# Design review: a nanobody against an LprI-like domain

The starting design is a 125-residue nanobody (VHH), modelled against a largely helical surface of the lysozyme inhibitor LprI-like N-terminal domain-containing protein from Synechococcales. All structures and binding outcomes here are computed, not measured.

Target sequence: MLICRDAELTALDGELRAAFRRLQNDASFTEAQREALVEDQRRWVESMDQCWRAQERMRDCVKRSQRRRLQHLQTWEAVSPVKP

Starting design: EVQLVESGGGVVQPGRSLRLSCAASGFTLQNYYMHWVRQAPGKGLEWIGNINPSGNTYYNPSLKSLVTISRDDSTNTLYLQMNSLRAEDTAIYYCARDDPYGFGFSVYIGGFAYWGKGTLVTVSS

This is the structural model for those sequences.
Amino acid sequence: MLICRDAELTALDGELRAAFRRLQNDASFTEAQREALVEDQRRWVESMDQCWRAQERMRDCVKRSQRRRLQHLQTWEAVSPVKP
Amino acid sequence: EVQLVESGGGVVQPGRSLRLSCAASGFTLQNYYMHWVRQAPGKGLEWIGNINPSGNTYYNPSLKSLVTISRDDSTNTLYLQMNSLRAEDTAIYYCARDDPYGFGFSVYIGGFAYWGKGTLVTVSS
Repeated sequence: MLICRDAELTALDGELRAAFRRLQNDASFTEAQREALVEDQRRWVESMDQCWRAQERMRDCVKRSQRRRLQHLQTWEAVSPVKP
Repeated sequence: EVQLVESGGGVVQPGRSLRLSCAASGFTLQNYYMHWVRQAPGKGLEWIGNINPSGNTYYNPSLKSLVTISRDDSTNTLYLQMNSLRAEDTAIYYCARDDPYGFGFSVYIGGFAYWGKGTLVTVSS
């Protein structure tokens, strides 16, 4: 069985990475706000264990989780603190 | 500096078992999702499985009955036990550290940030 690259999941991963890095690098965030962002990201990573258990449905599980996470990060951006 | 060094490869007869090692330095293995992947000659990457910080393991369904992933936290070493080896298991075997923020879920993307150099396993009569 060969691993095939999945273009849709690759694109979602790129969007997720960009959304997170932009928040992580937002100069208007306080130290506490950065820590909250990082902790929330770690909780999301832990929630992905359900996908690793999904066996035959792992791909669909990962896709749904990535889409929900992307929307969450984009909403996080919408409520980001005002820059000084 | 983060380093991963695989070892234990070699020529092995079909039907035999082999245990591969991955010595990690520069980080604590227990804190990361760690993966084993392999690449057969002329083929793409194949995900074998992973182990999470709590010690739970998850496997490629097609390989689940043939492999076991474990780690020894006291020596910071990851292991892959392979049983009933076949010619099709001939490959370079890599250990990889997952991204702590969950990017590059390697099963579908191949984007691990840190890889070992690999160890060659040749299954030949």

Residues are numbered sequentially along each chain, not by an antibody scheme. The binder's CDR3 spreads across the target: Y101 lies against target F20, V38 and Q41, F103 against target L16, R17 and F20, and F105 against target W44, M48 and W52, while Y108 and I109 cover the area around target L9. Outside CDR3, binder Y33 and N52 hydrogen-bond to target D49, and binder H35, W47 and Y58 gather around target W52. This design is the first running best, and every mutation is made in the binder.

## Y58->L

Y58->L is a predicted regression from the running best. In CDR2, the tyrosine rests against target D49, W52 and R53. Leucine keeps some hydrophobic bulk but gives up the flat ring and hydroxyl, which probably suit this mix of aromatic and charged neighbours. The mutant has no reliable pose, so its own contacts are unknown.

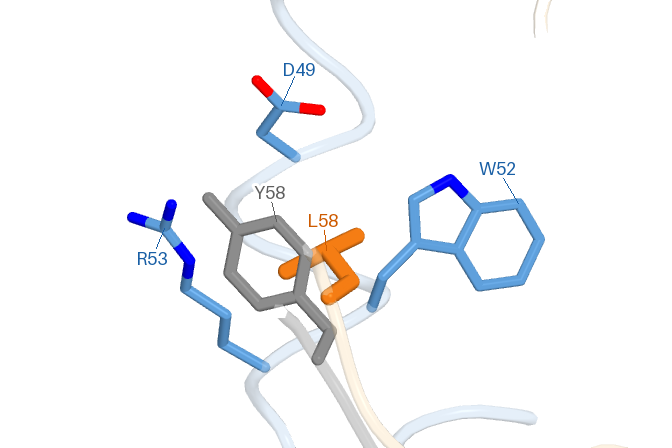
Binder Y58->L, with the old side chain in gray, the new one in orange and target D49, W52 and R53 in blue. Here and below, any dashes link polar atoms that lie close in one sampled model; the description keeps to bonds found in a majority of the models.

## F105->P

With F105->P, the binder is expected to bind the target worse. The CDR3 phenylalanine sits in a hydrophobic patch formed by target W44, M48 and W52. Proline offers much less surface and restricts the loop's backbone. Either could explain the loss, and the mutant's placement is too uncertain to separate them.

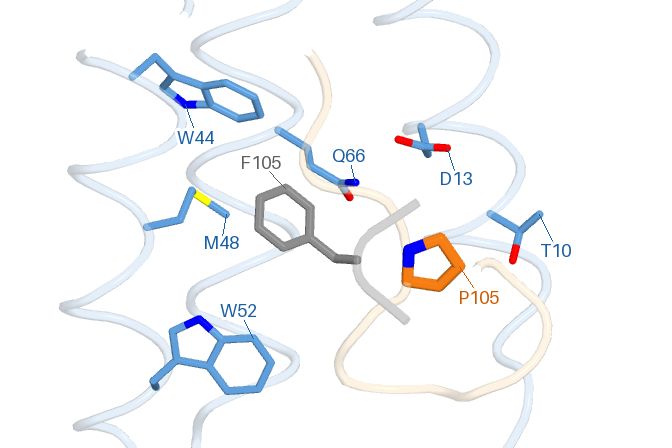
Binder F105->P among target T10, D13, W44, M48, W52 and Q66.

## N50->K + D99->W

Predicted affinity after N50->K + D99->W is reduced. N50 in CDR2 only grazes target W52, and D99 in CDR3 has no consistent partner on the target. Both replacements are larger and could crowd the interface, but no dependable complex emerges and neither mutation can be blamed alone.

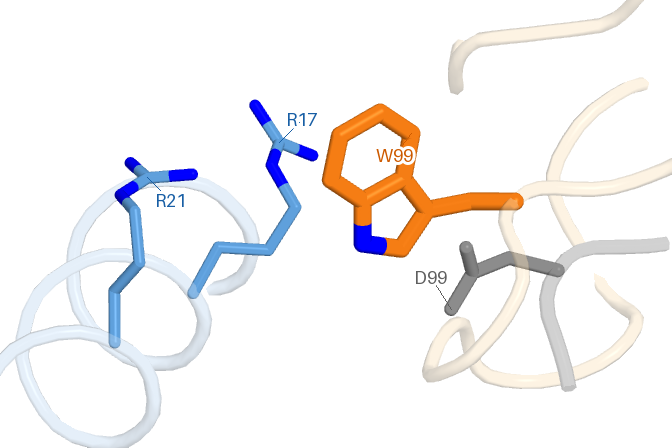
Binder D99->W with target R17 and R21.

## Y58->S

Relative to the running best, Y58->S seems to disfavor the modelled complex. Serine retains a hydroxyl but is probably too short to span target D49, W52 and R53 as tyrosine does, and the mutant finds no settled position. Taken with leucine, this suggests that neither a hydroxyl nor aliphatic bulk is enough to replace tyrosine.

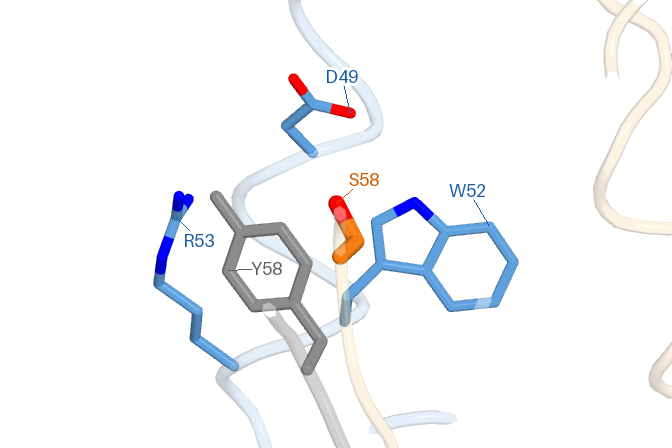
Binder Y58->S beside target D49, W52 and R53.

## N50->D

N50->D is computed to be a step back from the running best. Aspartate is nearly the same shape as asparagine, so the faint original contact with target W52 explains little, and the new pose is unresolved. A negative charge may be unwelcome beside that tryptophan and the acidic target D49.

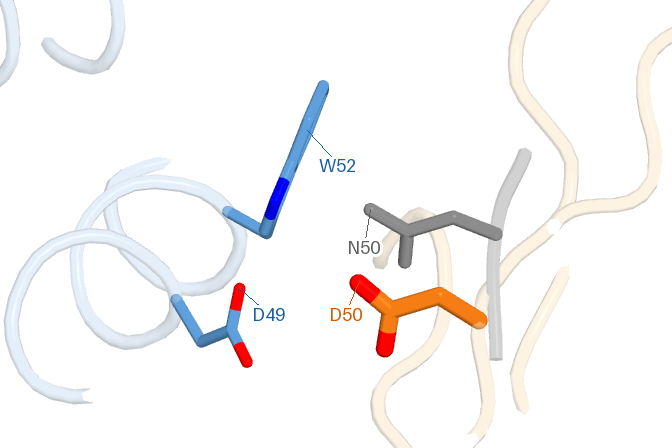
Binder N50->D near target D49 and W52.

## Y33->F + Y101->L

If Y33->F + Y101->L is made, the binder is predicted to bind worse. Y33 in CDR1 touches target V45 and hydrogen-bonds to target D49, an interaction that a phenylalanine side chain cannot make. Y101 covers target F20, V38 and Q41, where leucine would offer less surface. Both losses are plausible, but the mutations come together and yield no trustworthy pose.

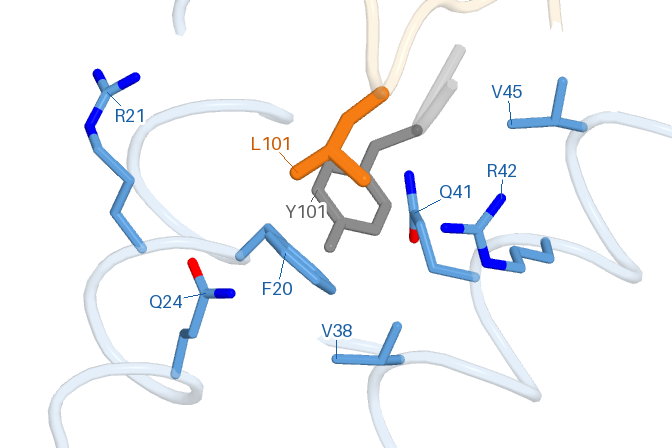
Binder Y101->L with surrounding target residues, including F20, V38 and Q41.

## Y58->D

Predicted affinity after Y58->D is sharply reduced. The ring that meets target D49, W52 and R53 is gone again, and the binder cannot be placed reliably. Aspartate would also bring a negative charge close to target D49, which may be why it fares worse than leucine or serine despite the nearby arginine.

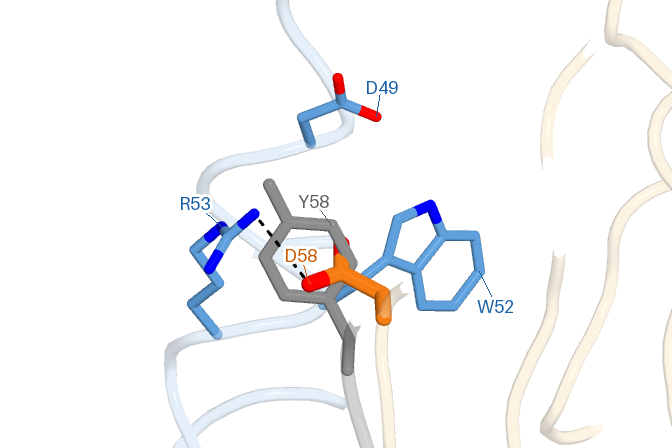
Binder Y58->D alongside target D49, W52 and R53.

## Y101->Q + G102->Y

Compared with the running best, Y101->Q + G102->Y is predicted to disfavor complex formation. Glutamine removes the ring lying on target F20, V38 and Q41. G102 only brushes target D13, W44 and V45, but its small size may let the loop turn close to the surface. With no clear bound arrangement, the cost could come from either change.

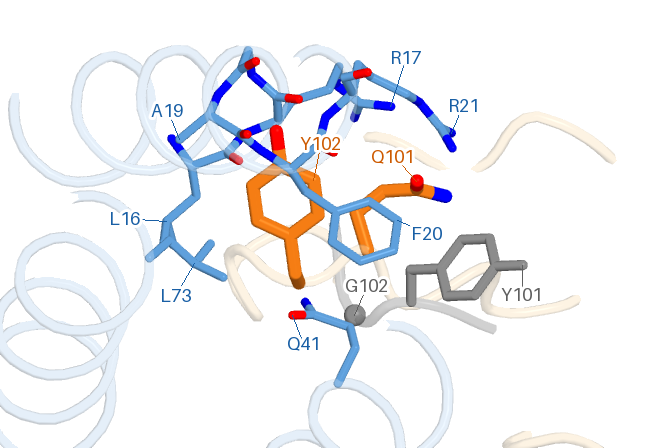
Binder Y101->Q + G102->Y laid onto the earlier design's pose, with target residues including R17, F20, R21 and Q41.

## N52->R

N52->R falls behind the running best in predicted binding. The CDR2 asparagine hydrogen-bonds to target D49. Arginine might seem a natural partner for that acid, yet the mutant gives no convincing complex. The likely lesson is that a short hydrogen-bond donor fits where a long one does not, even with a complementary charge.

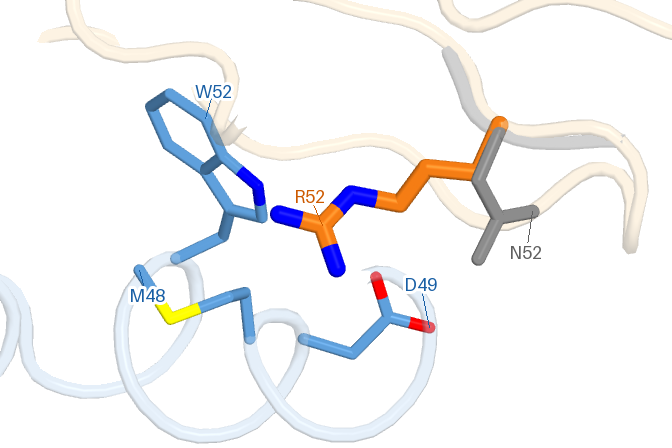
Binder N52->R laid onto the earlier design's pose, near target M48, D49 and W52.

## P100->D

With P100->D, the binder is expected to bind far worse. P100 makes only glancing contact with target R42 and V45, and the mutant's position is uncertain, so contacts do not explain so large a drop. Proline may hold CDR3 in a shape that presents its neighbour Y101 to the target.

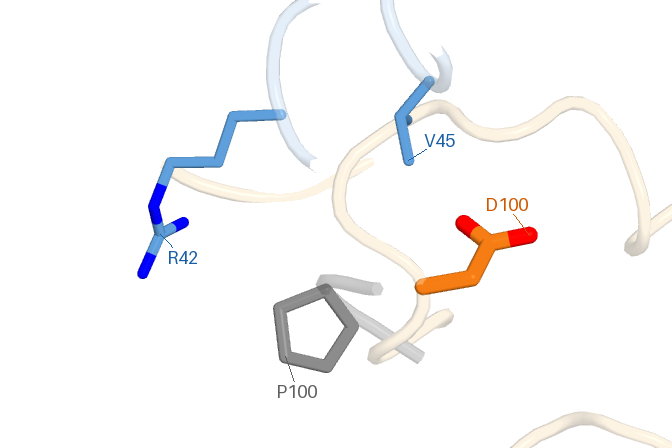
Binder P100->D superimposed on the earlier design's pose, with target R42 and V45.

## Y101->V + Y108->I

Computed affinity after Y101->V + Y108->I is lower. Smaller, branched side chains replace both the tyrosine on target F20, V38 and Q41 and the one on target D6, L9 and R59. Lost aromatic surface is a reasonable explanation, though there is no firm pose to confirm it or to divide the cost.

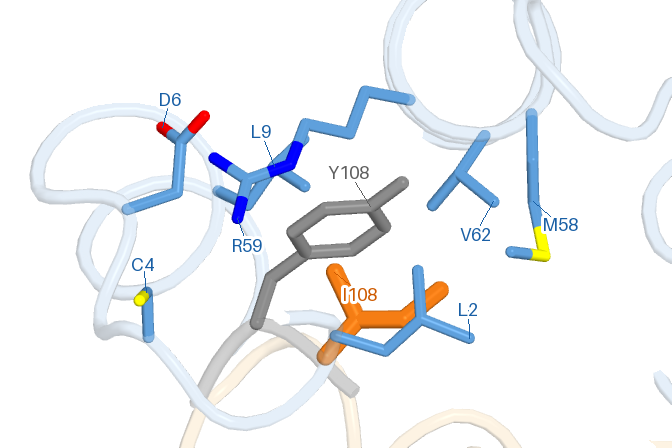
Binder Y108->I with target residues including D6, L9, M58 and R59.

## F105->L

Relative to the running best, F105->L seems to leave predicted complex formation about the same. Phenylalanine's contacts with target W44, M48 and W52 give way to a leucine contact with target Q66, while binder framework residue V37 picks up target I3. A sizeable hydrophobic residue appears tolerable here, perhaps because the new contacts offset the lost ones. The mutation is not carried forward.

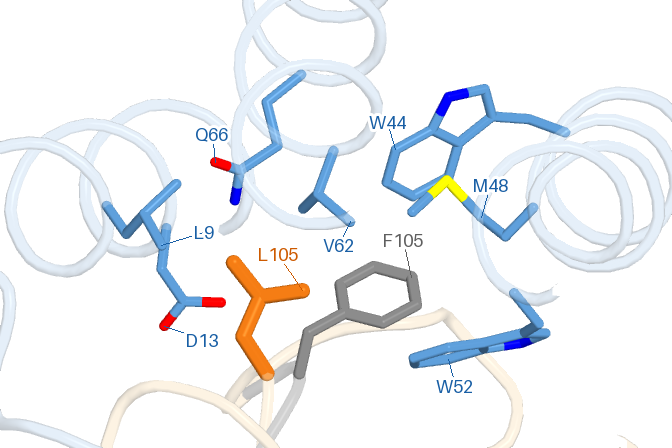
Binder F105->L amid target residues including W44, M48, W52 and Q66.

## D99->P

D99->P is a predicted improvement on the running best. Where aspartate has no lasting target contact, proline rests against target R17. It may also stiffen CDR3 by forming a proline pair with binder P100.

Contacts shift elsewhere too. Binder V37 meets target I3, and binder W47 gains both packing and a backbone-to-backbone hydrogen bond with target M1. In exchange, binder Y33, H35 and Y58 lose their packing against target D49, W52 and R53, respectively. The benefit may therefore come from how the whole binder sits. D99->P is carried forward.

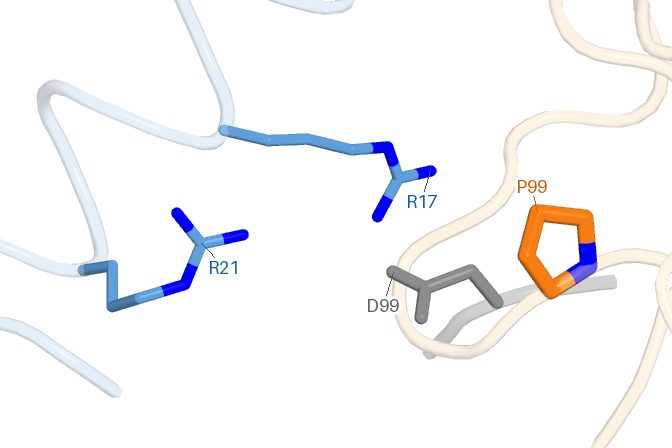
Binder D99->P with target R17 and R21.

## G110->E

If G110->E is added, the binder is predicted to bind much worse. This CDR3 glycine only skims target R5 and T10, too little contact to account for the result. Glutamate could in principle pair with the arginine, but no credible pose forms. The position may lack room for a side chain or need a backbone conformation that favors glycine.

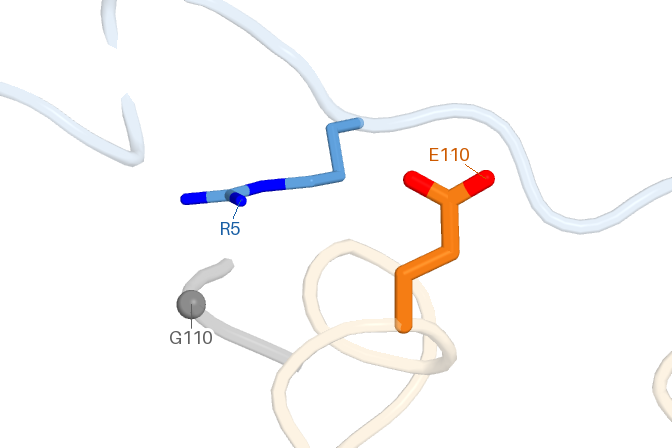
Binder G110->E laid onto the earlier design's pose, beside target R5.

## L29->F + I109->Y

Predicted affinity after L29->F + I109->Y is improved. Position 29 in CDR1 has no persistent target contact before or after. I109 touches target L9 and D13, whereas Y109 lies across target D6, L9, M58 and V62 and makes a backbone-to-backbone hydrogen bond with D6. The larger ring seems well suited to this mostly hydrophobic surface.

Elsewhere, binder Y33 regains packing with target V45 and D49, and binder Y58 switches its hydrogen bond from target D49 to R53. The backbones of binder P100 and F103 lose hydrogen bonds to target R17 and W52, respectively. The new direct contacts belong to Y109, but F29 could act through the fold, and neither is tested alone. Both are carried forward.

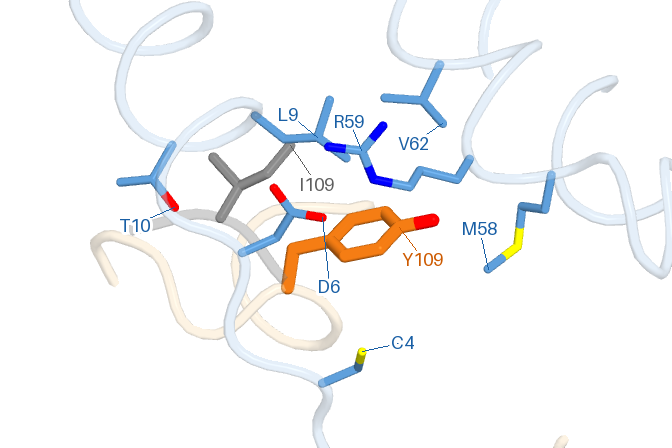
Binder I109->Y with target residues including D6, L9, M58 and V62.

## F105->A

Against the running best, F105->A is predicted to strongly disfavor complex formation. In this background, F105 nestles among target M48, C51, W52, M58 and V62. Alanine would leave most of that hydrophobic pocket empty, and the mutant has no well-defined pose. A need for nonpolar bulk also fits the earlier background, where leucine is tolerated and proline is not.

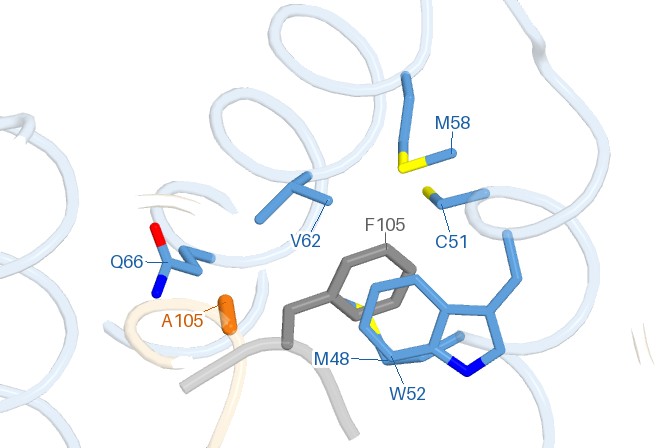
Binder F105->A among target M48, C51, W52, M58, V62 and Q66.

## P53->F

P53->F is computed to be an advance on the running best. The CDR2 proline makes no regular contact with the target, while phenylalanine reaches target R42, V45 and E46. Its ring probably benefits from covering the valine and the nonpolar stems of the charged residues along this helix. New hydrogen bonds also join binder N31 to target R42 and the binder's F103 backbone to target D13. P53->F is carried forward.

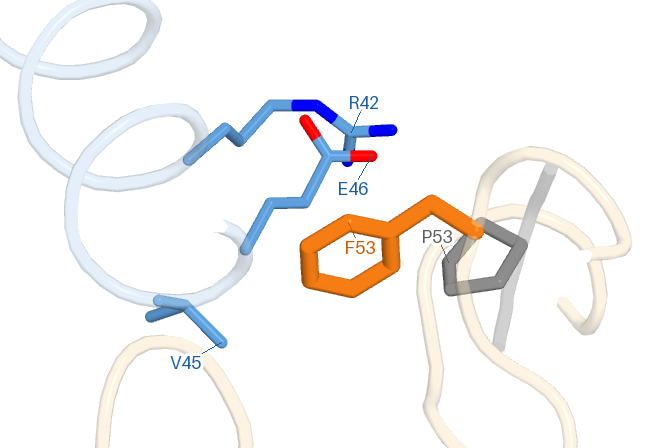
Binder P53->F beside target R42, V45 and E46.

## N31->L

Expected affinity after N31->L is greatly reduced. N31 in CDR1 hydrogen-bonds to target R42. Leucine is similar in size but has no side-chain acceptor for the arginine, and the mutant cannot be positioned with confidence. The result suggests that this position needs a polar group, and asparagine stays.

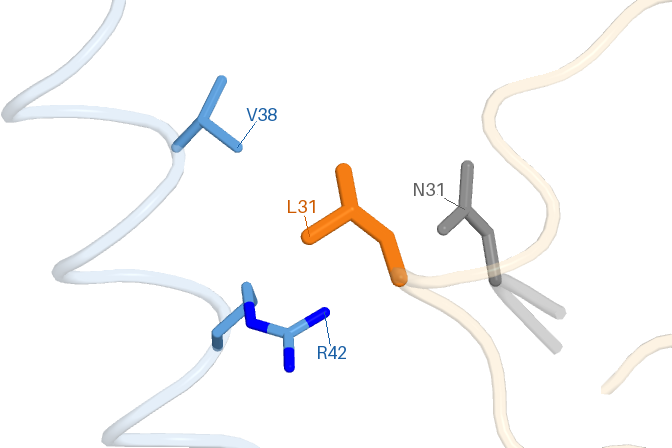
Binder N31->L near target V38 and R42.

## L29->F + P53->F + D99->P + I109->Y

The best design overall combines these four mutations and is predicted to bind far better than the start, with a confidently modelled interface.

Final design: EVQLVESGGGVVQPGRSLRLSCAASGFTFQNYYMHWVRQAPGKGLEWIGNINFSGNTYYNPSLKSLVTISRDDSTNTLYLQMNSLRAEDTAIYYCARDPPYGFGFSVYYGGFAYWGKGTLVTVSS

Several unchanged binder residues end up with new partners. F103 now lies among target L9, D13, M48, V62 and Q66. Y108 covers target M1 through C4 as well as target W52 and M58, and the binder's framework also engages the target's N-terminus.

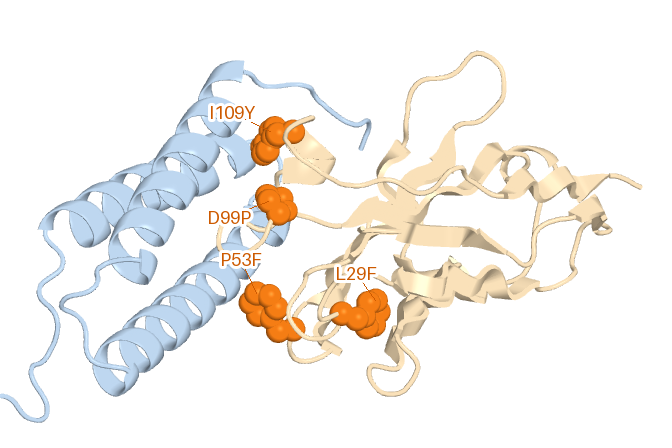
The whole final complex, with the target in pale blue, the binder in pale orange and the side chains that differ from the start as orange spheres.

## What this target wants from a binder

The predictions favor large hydrophobic side chains in CDR3. Binder F103, F105, Y108 and Y109 together cover the surface around target L9, M48, W52, M58 and V62, and binder Y101 extends the interface to target F20, V38 and Q41. The evidence for bulk is most direct at position 105. Positions 101, 108 and 109 change only in pairs of mutations, and 103 is untested.

Around this core, the predictions favor aromatic rings at binder positions 53 and 58, and well-placed polar groups: binder N31 for target R42, and binder Y33 and N52 for target D49. Backbone hydrogen bonds from binder W47, L45, Y108 and Y109 engage the target's N-terminal loop at M1, I3, C4 and D6, respectively.

They also favor proline at binder positions 99 and 100 and glycine at 110, probably for loop shape, so sparse contact does not mean that a position is free to change. In the binder, they argue against a small residue at 105, losing the ring at 58, leucine at 31, arginine at 52, and acidic side chains at 50, 58, 100 or 110.